# Substitutions in a minibinder against a Streptomyces acyltransferase domain-containing protein

The target was an acyltransferase domain-containing protein from Streptomyces, possibly a single domain of it.

Target sequence: MEPSVVVGHSQGEIAAACVAGGLSLEDGARVVALRSRLVLERLAGHGGMMSVSLPVERAEQLLAEYAGRVSAAAVNSPGSVVVAGDPDALDELQAVCEADGVRARRVAVDYASHTAHVEAIEAELLEALAPVKPQSGTVPFYSSATGGFIDTATMDAGYWYRNLRGRVGFEPAVRALLDHGAGCFLEMSPHPVLTMAVE

Starting binder sequence: GIDRLVERFRRNGIEVVKSSEEEYTYRVKVRVDLDSLDTIMEIVQDFQEEEGLSPGDSIMIFYLVDGELYMNIILIKR

The predicted pose of the binder on its target:
Amino acid sequence: MEPSVVVGHSQGEIAAACVAGGLSLEDGARVVALRSRLVLERLAGHGGMMSVSLPVERAEQLLAEYAGRVSAAAVNSPGSVVVAGDPDALDELQAVCEADGVRARRVAVDYASHTAHVEAIEAELLEALAPVKPQSGTVPFYSSATGGFIDTATMDAGYWYRNLRGRVGFEPAVRALLDHGAGCFLEMSPHPVLTMAVE
Amino acid sequence: GIDRLVERFRRNGIEVVKSSEEEYTYRVKVRVDLDSLDTIMEIVQDFQEEEGLSPGDSIMIFYLVDGELYMNIILIKR
């Protein structure tokens, strides 16, 4: 059975774009390699990430006291978020969560993707990925970075920067797909209607 | 390995459609709904920690068929 919709999670969007036909394997490999190199060279050692067993709304209330130091990086499921930011702030937050009986577990990384930390490499990333040539794919792509269906031809360097910088909306993507089903896909996506008009 | 991942999914009421362990990957396909998503993501996270993998070592691809959502989970081995 061919997939009817492709959704990726964070870096997994690069592979999902290749599956959808939006990126060549060469360009997919280019995005992975150059982006990972910049993260390792510029961001590693300066951040961290932590999973917290709370709904995003409750996690954001808790994070209000950590504004600028910790933010919600990924919404993975109704009761779980990943937060990311400064290592010391994550340690403080972990202690608070544990005192309240909330499960909070550090992820084994030392950088803070999906946070303001990523802004430090924006110019370099855009330059490195400028040669990437995305194209329209053959399978509908729902972006967990933008929260909707997109034409994979728009997945230029700016997209891969926003994918790294912005919050991963994985649970909202799952919810949207479940709430609307395959039959409602055409009603939600502007592409099928516009594509049909372009004969 | 992969047998332990599959057993945990099934023990928690998660329908496993297929699974395989290859030289460089763990692969499992499960049915997903919002009630099971917390459990699925927790099981994957626990397995990744046990196997020494990171979140960046995972690919998730979805199949939406007749209103049913299936998730293909691919975990890259180190």

All structures and binding effects below were computed, and none was measured experimentally.

## 1. M41F and Q45L

Both substitutions lay in the binder's second helix, where M41 packed against target N76 and F170, and Q45 hydrogen-bonded to target S51 and R105. Predicted affinity increased, and this candidate became the parent sequence for subsequent changes. F41 added target H9 to its contacts, while L45 gave up the hydrogen bonds and lay against target R105 and V107. Better nonpolar packing probably helped, although the individual contributions were not separated.

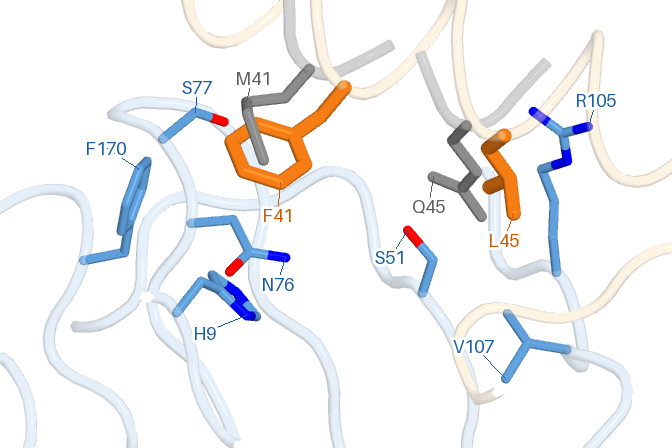
M41F and Q45L near target H9, N76, R105 and F170, with old side chains gray, new ones orange and target residues blue. Only one of the repeated predictions is pictured each time, with dashes for its possible hydrogen bonds; the text goes by what most predictions agree on, which may be fewer bonds.

## 2. D38N and E42K

On the same helix, D38 hydrogen-bonded to target S77 and the G79 backbone, and E42 formed salt bridges with target R103 and R105. Computed binding fell sharply, and the pair was discarded. No reliable bound structure emerged. Removing both negative charges and placing lysine near the arginines may have disrupted this polar patch.

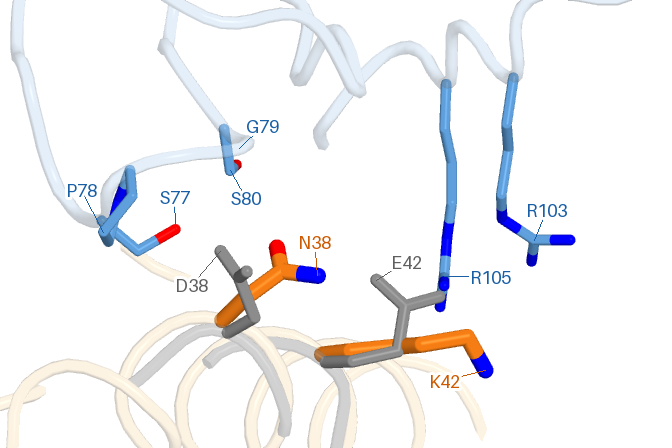
D38N and E42K near target S77, G79, R103 and R105.

## 3. L34R

Binder loop residue L34 rested against target E171, V174 and R175. The candidate was predicted to bind better and became the parent sequence. R34 traded that packing for a salt bridge with target D179, which may have been useful in this sequence context.

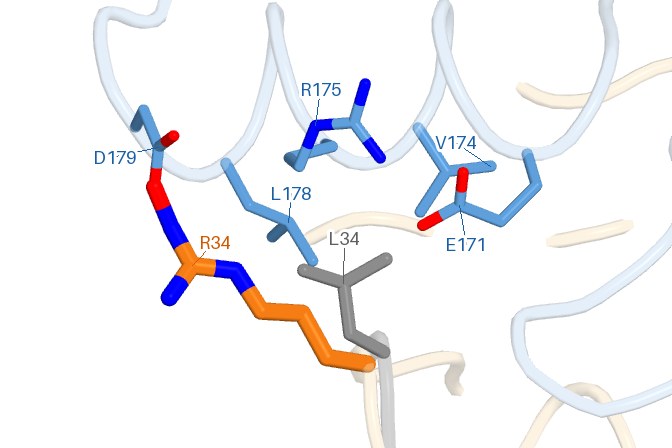
L34R near target E171, V174, R175 and D179.

## 4. V65Y

V65, in the binder's third strand, contacted M1 and P3 at the target's N-terminus. Predicted affinity was essentially unchanged, so valine stayed. Tyrosine also reached target E2, but extra contact with a potentially flexible chain end apparently offered little.

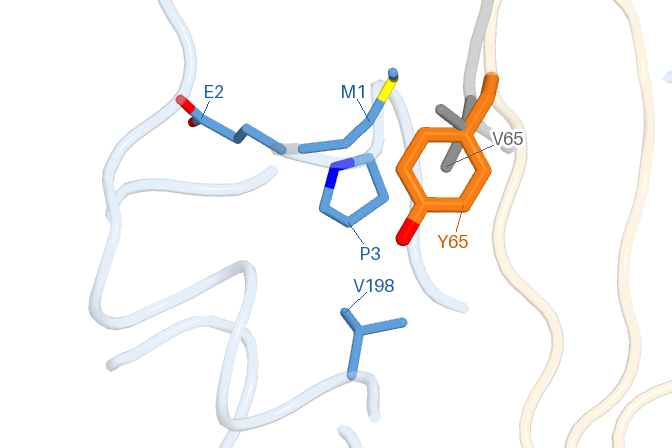
V65Y beside target M1, E2 and P3.

## 5. L45K

The binder's helical L45 lay against target R105. Lysine produced a large predicted loss and was rejected. The complex could not be modelled with confidence, plausibly because the new positive charge repelled the arginine.

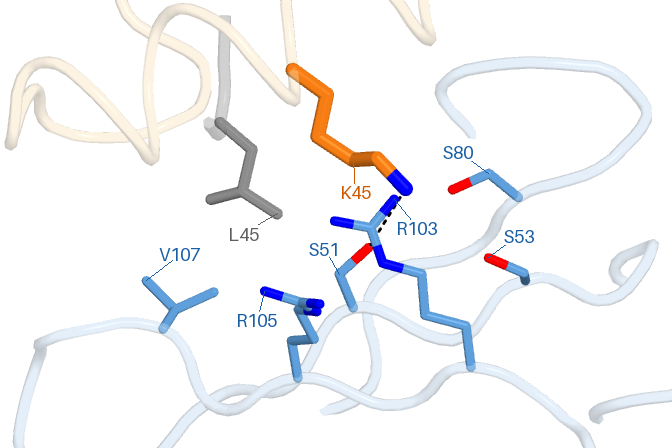
L45K near target S51, R103, R105 and V107.

## 6. L45M

The same leucine, packed against target R105, was next replaced by methionine. This candidate was inferior by the score, and leucine was retained. M45 touched target S51 as well as R105, so the contacts did not explain the loss. Its greater flexibility may have made it costlier to hold in place.

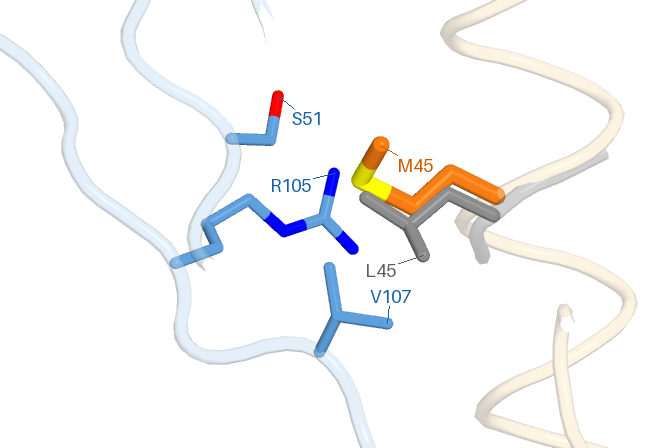
L45M near target S51, R105 and V107.

## 7. Y63F and L64F

In the binder's third strand, Y63 touched target P3 and V6, while L64 packed on target V5 and made backbone hydrogen bonds with S4 and V5. Computed binding held level, and neither substitution was kept. F63 additionally reached target V19, and F64 reached target G181 and A182. The preserved backbone pairing probably mattered more than this added packing.

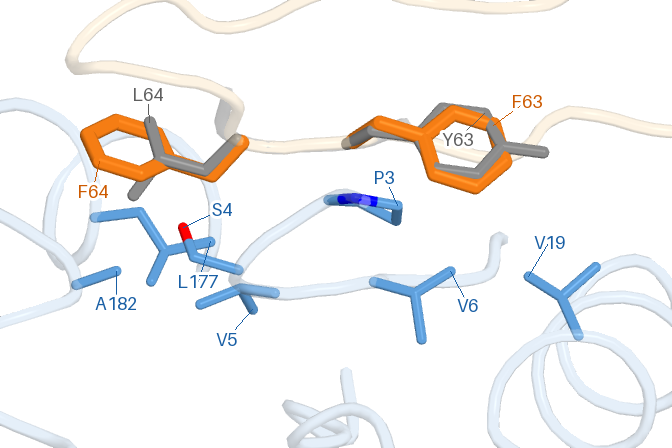
Y63F and L64F near target P3, S4, V5, V6, V19 and A182.

## 8. D38N

Binder D38, hydrogen-bonded to target S77 and the G79 backbone, was now changed alone. Predicted affinity decreased greatly, so aspartate remained. Asparagine kept the bond to S77 but lost the one to G79, suggesting that this loop needed a carboxylate, which accepts hydrogen bonds through both oxygens. D38N could thus account for much of the loss in candidate 2, leaving the effect of E42K unresolved.

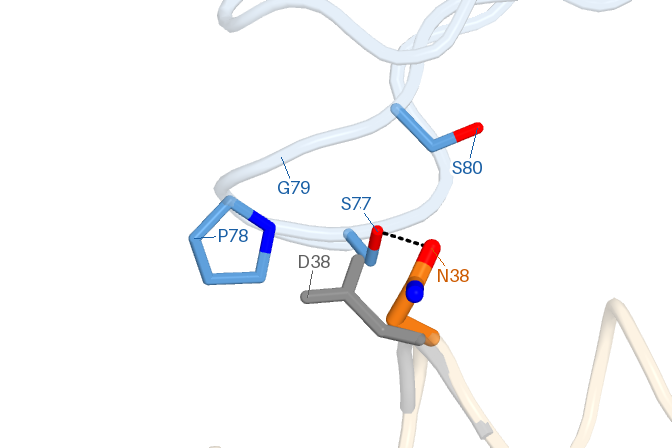
D38N beside target S77, P78, G79 and S80.

## 9. L45Y and L69N

Binder L45 contacted target R105, and L69, in the fourth strand, packed against target V174 and L178. The candidate was predicted to bind far worse and was set aside. Y45 hydrogen-bonded to target H9 and N76, while N69 retained only L178. The binder shifted, taking D38 away from target S77 and G79 and toward R175 and the like-charged E171. The bulky tyrosine, the polar asparagine on a hydrophobic surface, or both could have been responsible.

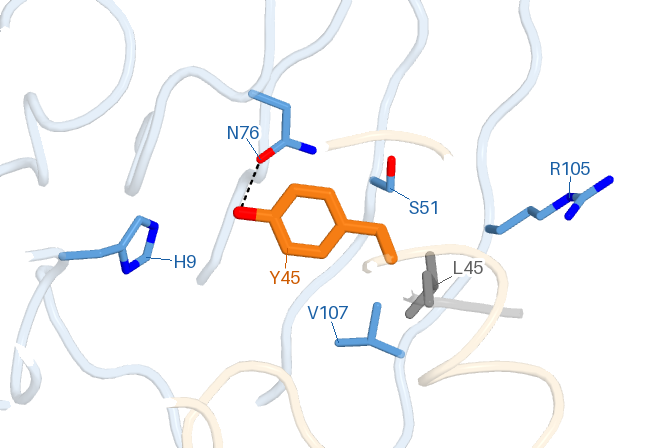
L45Y near target H9, N76 and R105.

## 10. R34A, F41L and F62L

Binder R34 formed a salt bridge with target D179, and F41 contacted target H9, N76 and F170. In the third strand, F62 paired with the backbone of target V7 and packed against V7, F170, A173, V174 and L177. The combination gave a predicted gain and became the parent sequence.

A34 only grazed target L178, L41 kept just N76, and L62 preserved the backbone pairing and its packing on V7, F170 and V174. Elsewhere, binder L64 gained contact with target H180, and binder L69 with target L177. Smaller side chains may have let the surfaces settle together, but no single substitution could be credited.

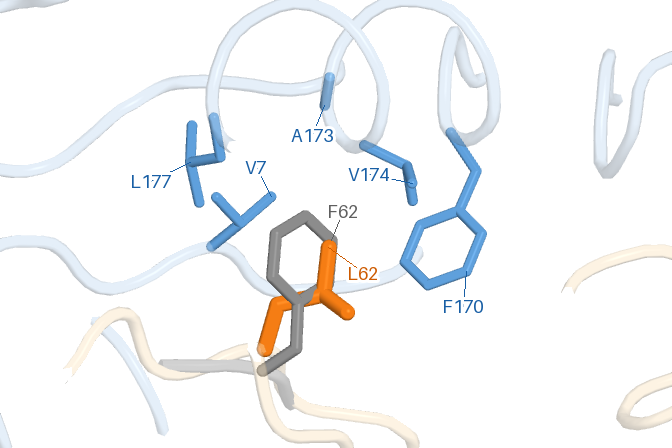
F62L near target V7, F170, A173, V174 and L177.

## 11. D38T, M60R and L62V

Binder D38 hydrogen-bonded to target S77 and G79. Along the third strand, M60 paired with the backbone of target H9, and L62 with that of V7, also packing against V7, F170 and V174. Computed binding went down steeply, and the parent sequence stood.

The binder moved, with T38 hydrogen-bonding to target R175 instead. R60 added contacts with target H9 and F170, while V62 lost side-chain packing on V7. Binder E42 and L45 also lost their contacts with target R103 and R105, respectively. Given candidate 8, removal of the aspartate was a likely contributor.

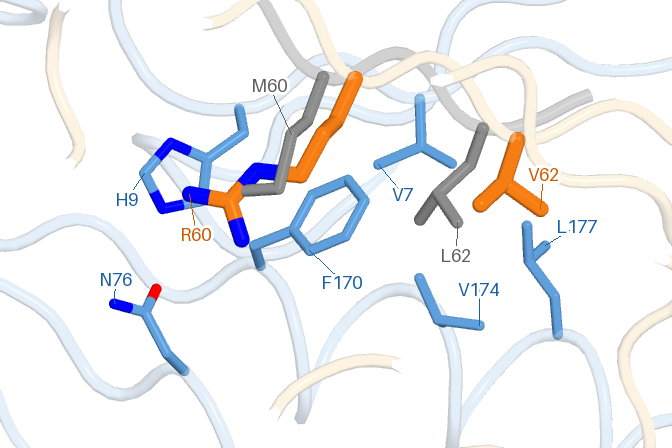
M60R and L62V near target V7, H9, F170 and V174.

## 12. L41F

L41, in the binder's second helix, touched only target N76. Restoring phenylalanine increased predicted affinity, and the candidate became the parent sequence. The ring recovered target H9 and F170, and binder P55 gained packing against target A108 and V109. An aromatic side chain apparently filled this site better, implying that candidate 10 had improved despite F41L.

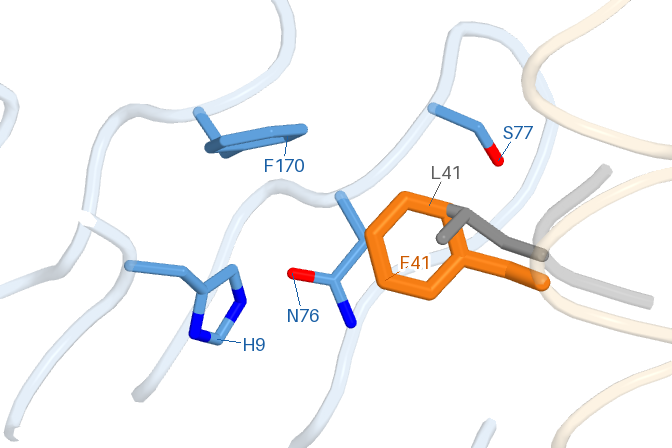
L41F among target H9, N76, S77 and F170.

## 13. K29E and L64W

K29, in the binder's second strand, had no persistent target contact, whereas L64 paired with target S4 and V5 and packed against V5 and G181. The result was a predicted loss, and both substitutions were dropped. E29 remained out of contact. W64 added target L177, L178 and A182, but binder L69 lost L177, and D38 and P55 also lost some packing. Tryptophan may have crowded the interface, though an indirect effect of the charge reversal could not be excluded.

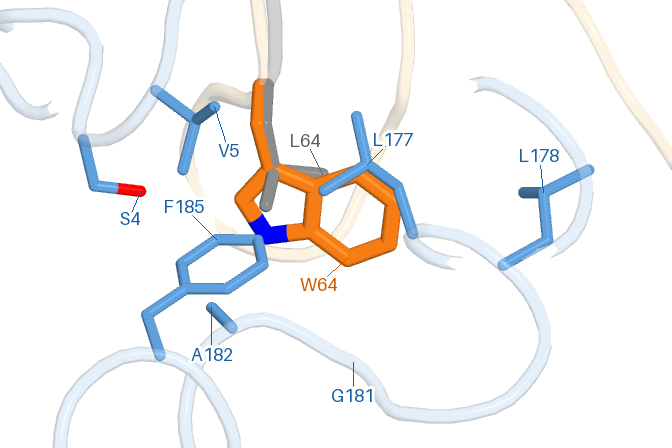
L64W near target V5, L177, L178, G181 and A182.

## 14. A34R

Binder loop residue A34 made only marginal contact with target L178. With arginine restored, the candidate was comparable by the score, and alanine was kept. R34 packed on L178 and re-formed the salt bridge to target D179, so that bridge appeared dispensable here. The gain in candidate 3 may partly have reflected removal of leucine.

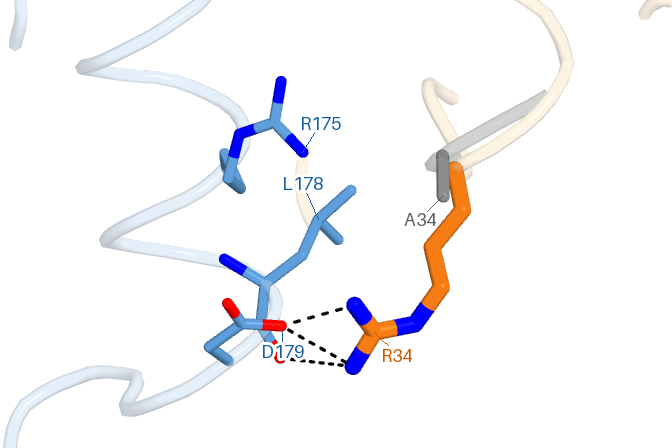
A34R near target R175, L178 and D179.

## 15. G56D

G56, in the loop before the binder's third strand, hydrogen-bonded through its backbone to target Q11. Predicted affinity hardly moved, so glycine stayed. D56 kept that bond and added packing and a hydrogen bond with target Y111, perhaps offset by the cost of stripping water from the carboxylate.

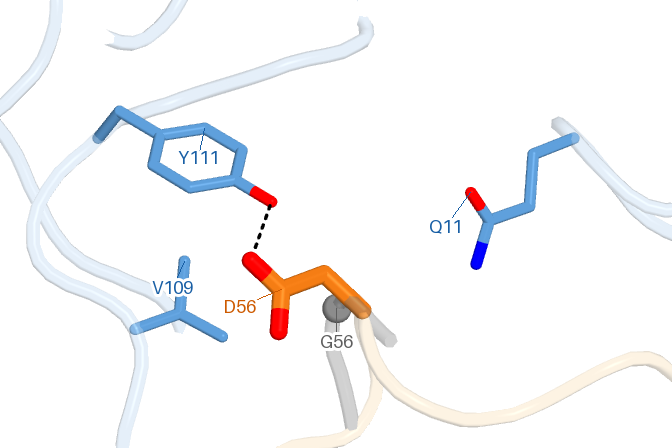
G56D near target Q11, V109 and Y111.

## 16. L62A

Binder L62 paired with the backbone of target V7 and packed against V7, F170 and V174. The alanine candidate was predicted to bind about equally well and was not adopted. A62 retained the pairing and contact with F170, suggesting that the backbone mattered more here than side-chain size.

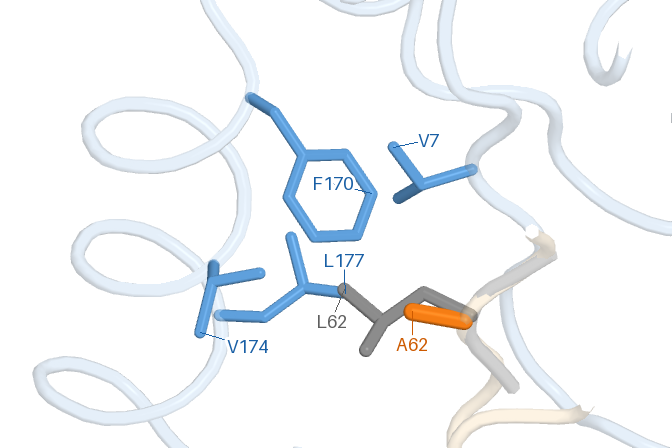
L62A near target V7, F170, V174 and L177.

## Final design and target preferences

Candidate 12 was the best overall. It carried L34A, M41F, Q45L and F62L, had a confidently modelled interface, and was predicted to bind far better than the starting design.

Final binder sequence: GIDRLVERFRRNGIEVVKSSEEEYTYRVKVRVDADSLDTIFEIVLDFQEEEGLSPGDSIMILYLVDGELYMNIILIKR

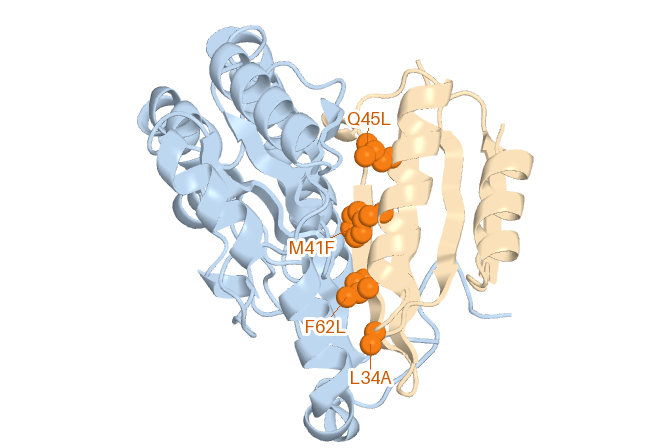
The final complex, with the target pale blue, the binder pale orange and side chains that differ from the start as orange spheres.

The predictions favored a binder that paired strand residues 60, 62 and 64 with the target backbone at H9, V7, V5 and S4, and placed a helix alongside. On that helix, they favored aspartate at 38 for target S77 and G79, phenylalanine at 41 for H9, N76 and F170, and leucine at 45 against R105. Binder E42, D46 and E49 complemented target R103 and R105, while L37, L69 and M71 covered the hydrophobic surface around target F170 and V174, although none of these was tested alone.

Binder position 34 accepted alanine or arginine, position 62 accepted leucine or alanine, and extra contacts at 56, 63, 64 and 65 brought no predicted gain. The models argued most strongly against replacing D38 or putting lysine at 45, and also disfavored methionine at 45 and leucine at 41. Tyrosine at 45, tryptophan at 64 and asparagine at 69 warranted caution, but appeared only in combinations.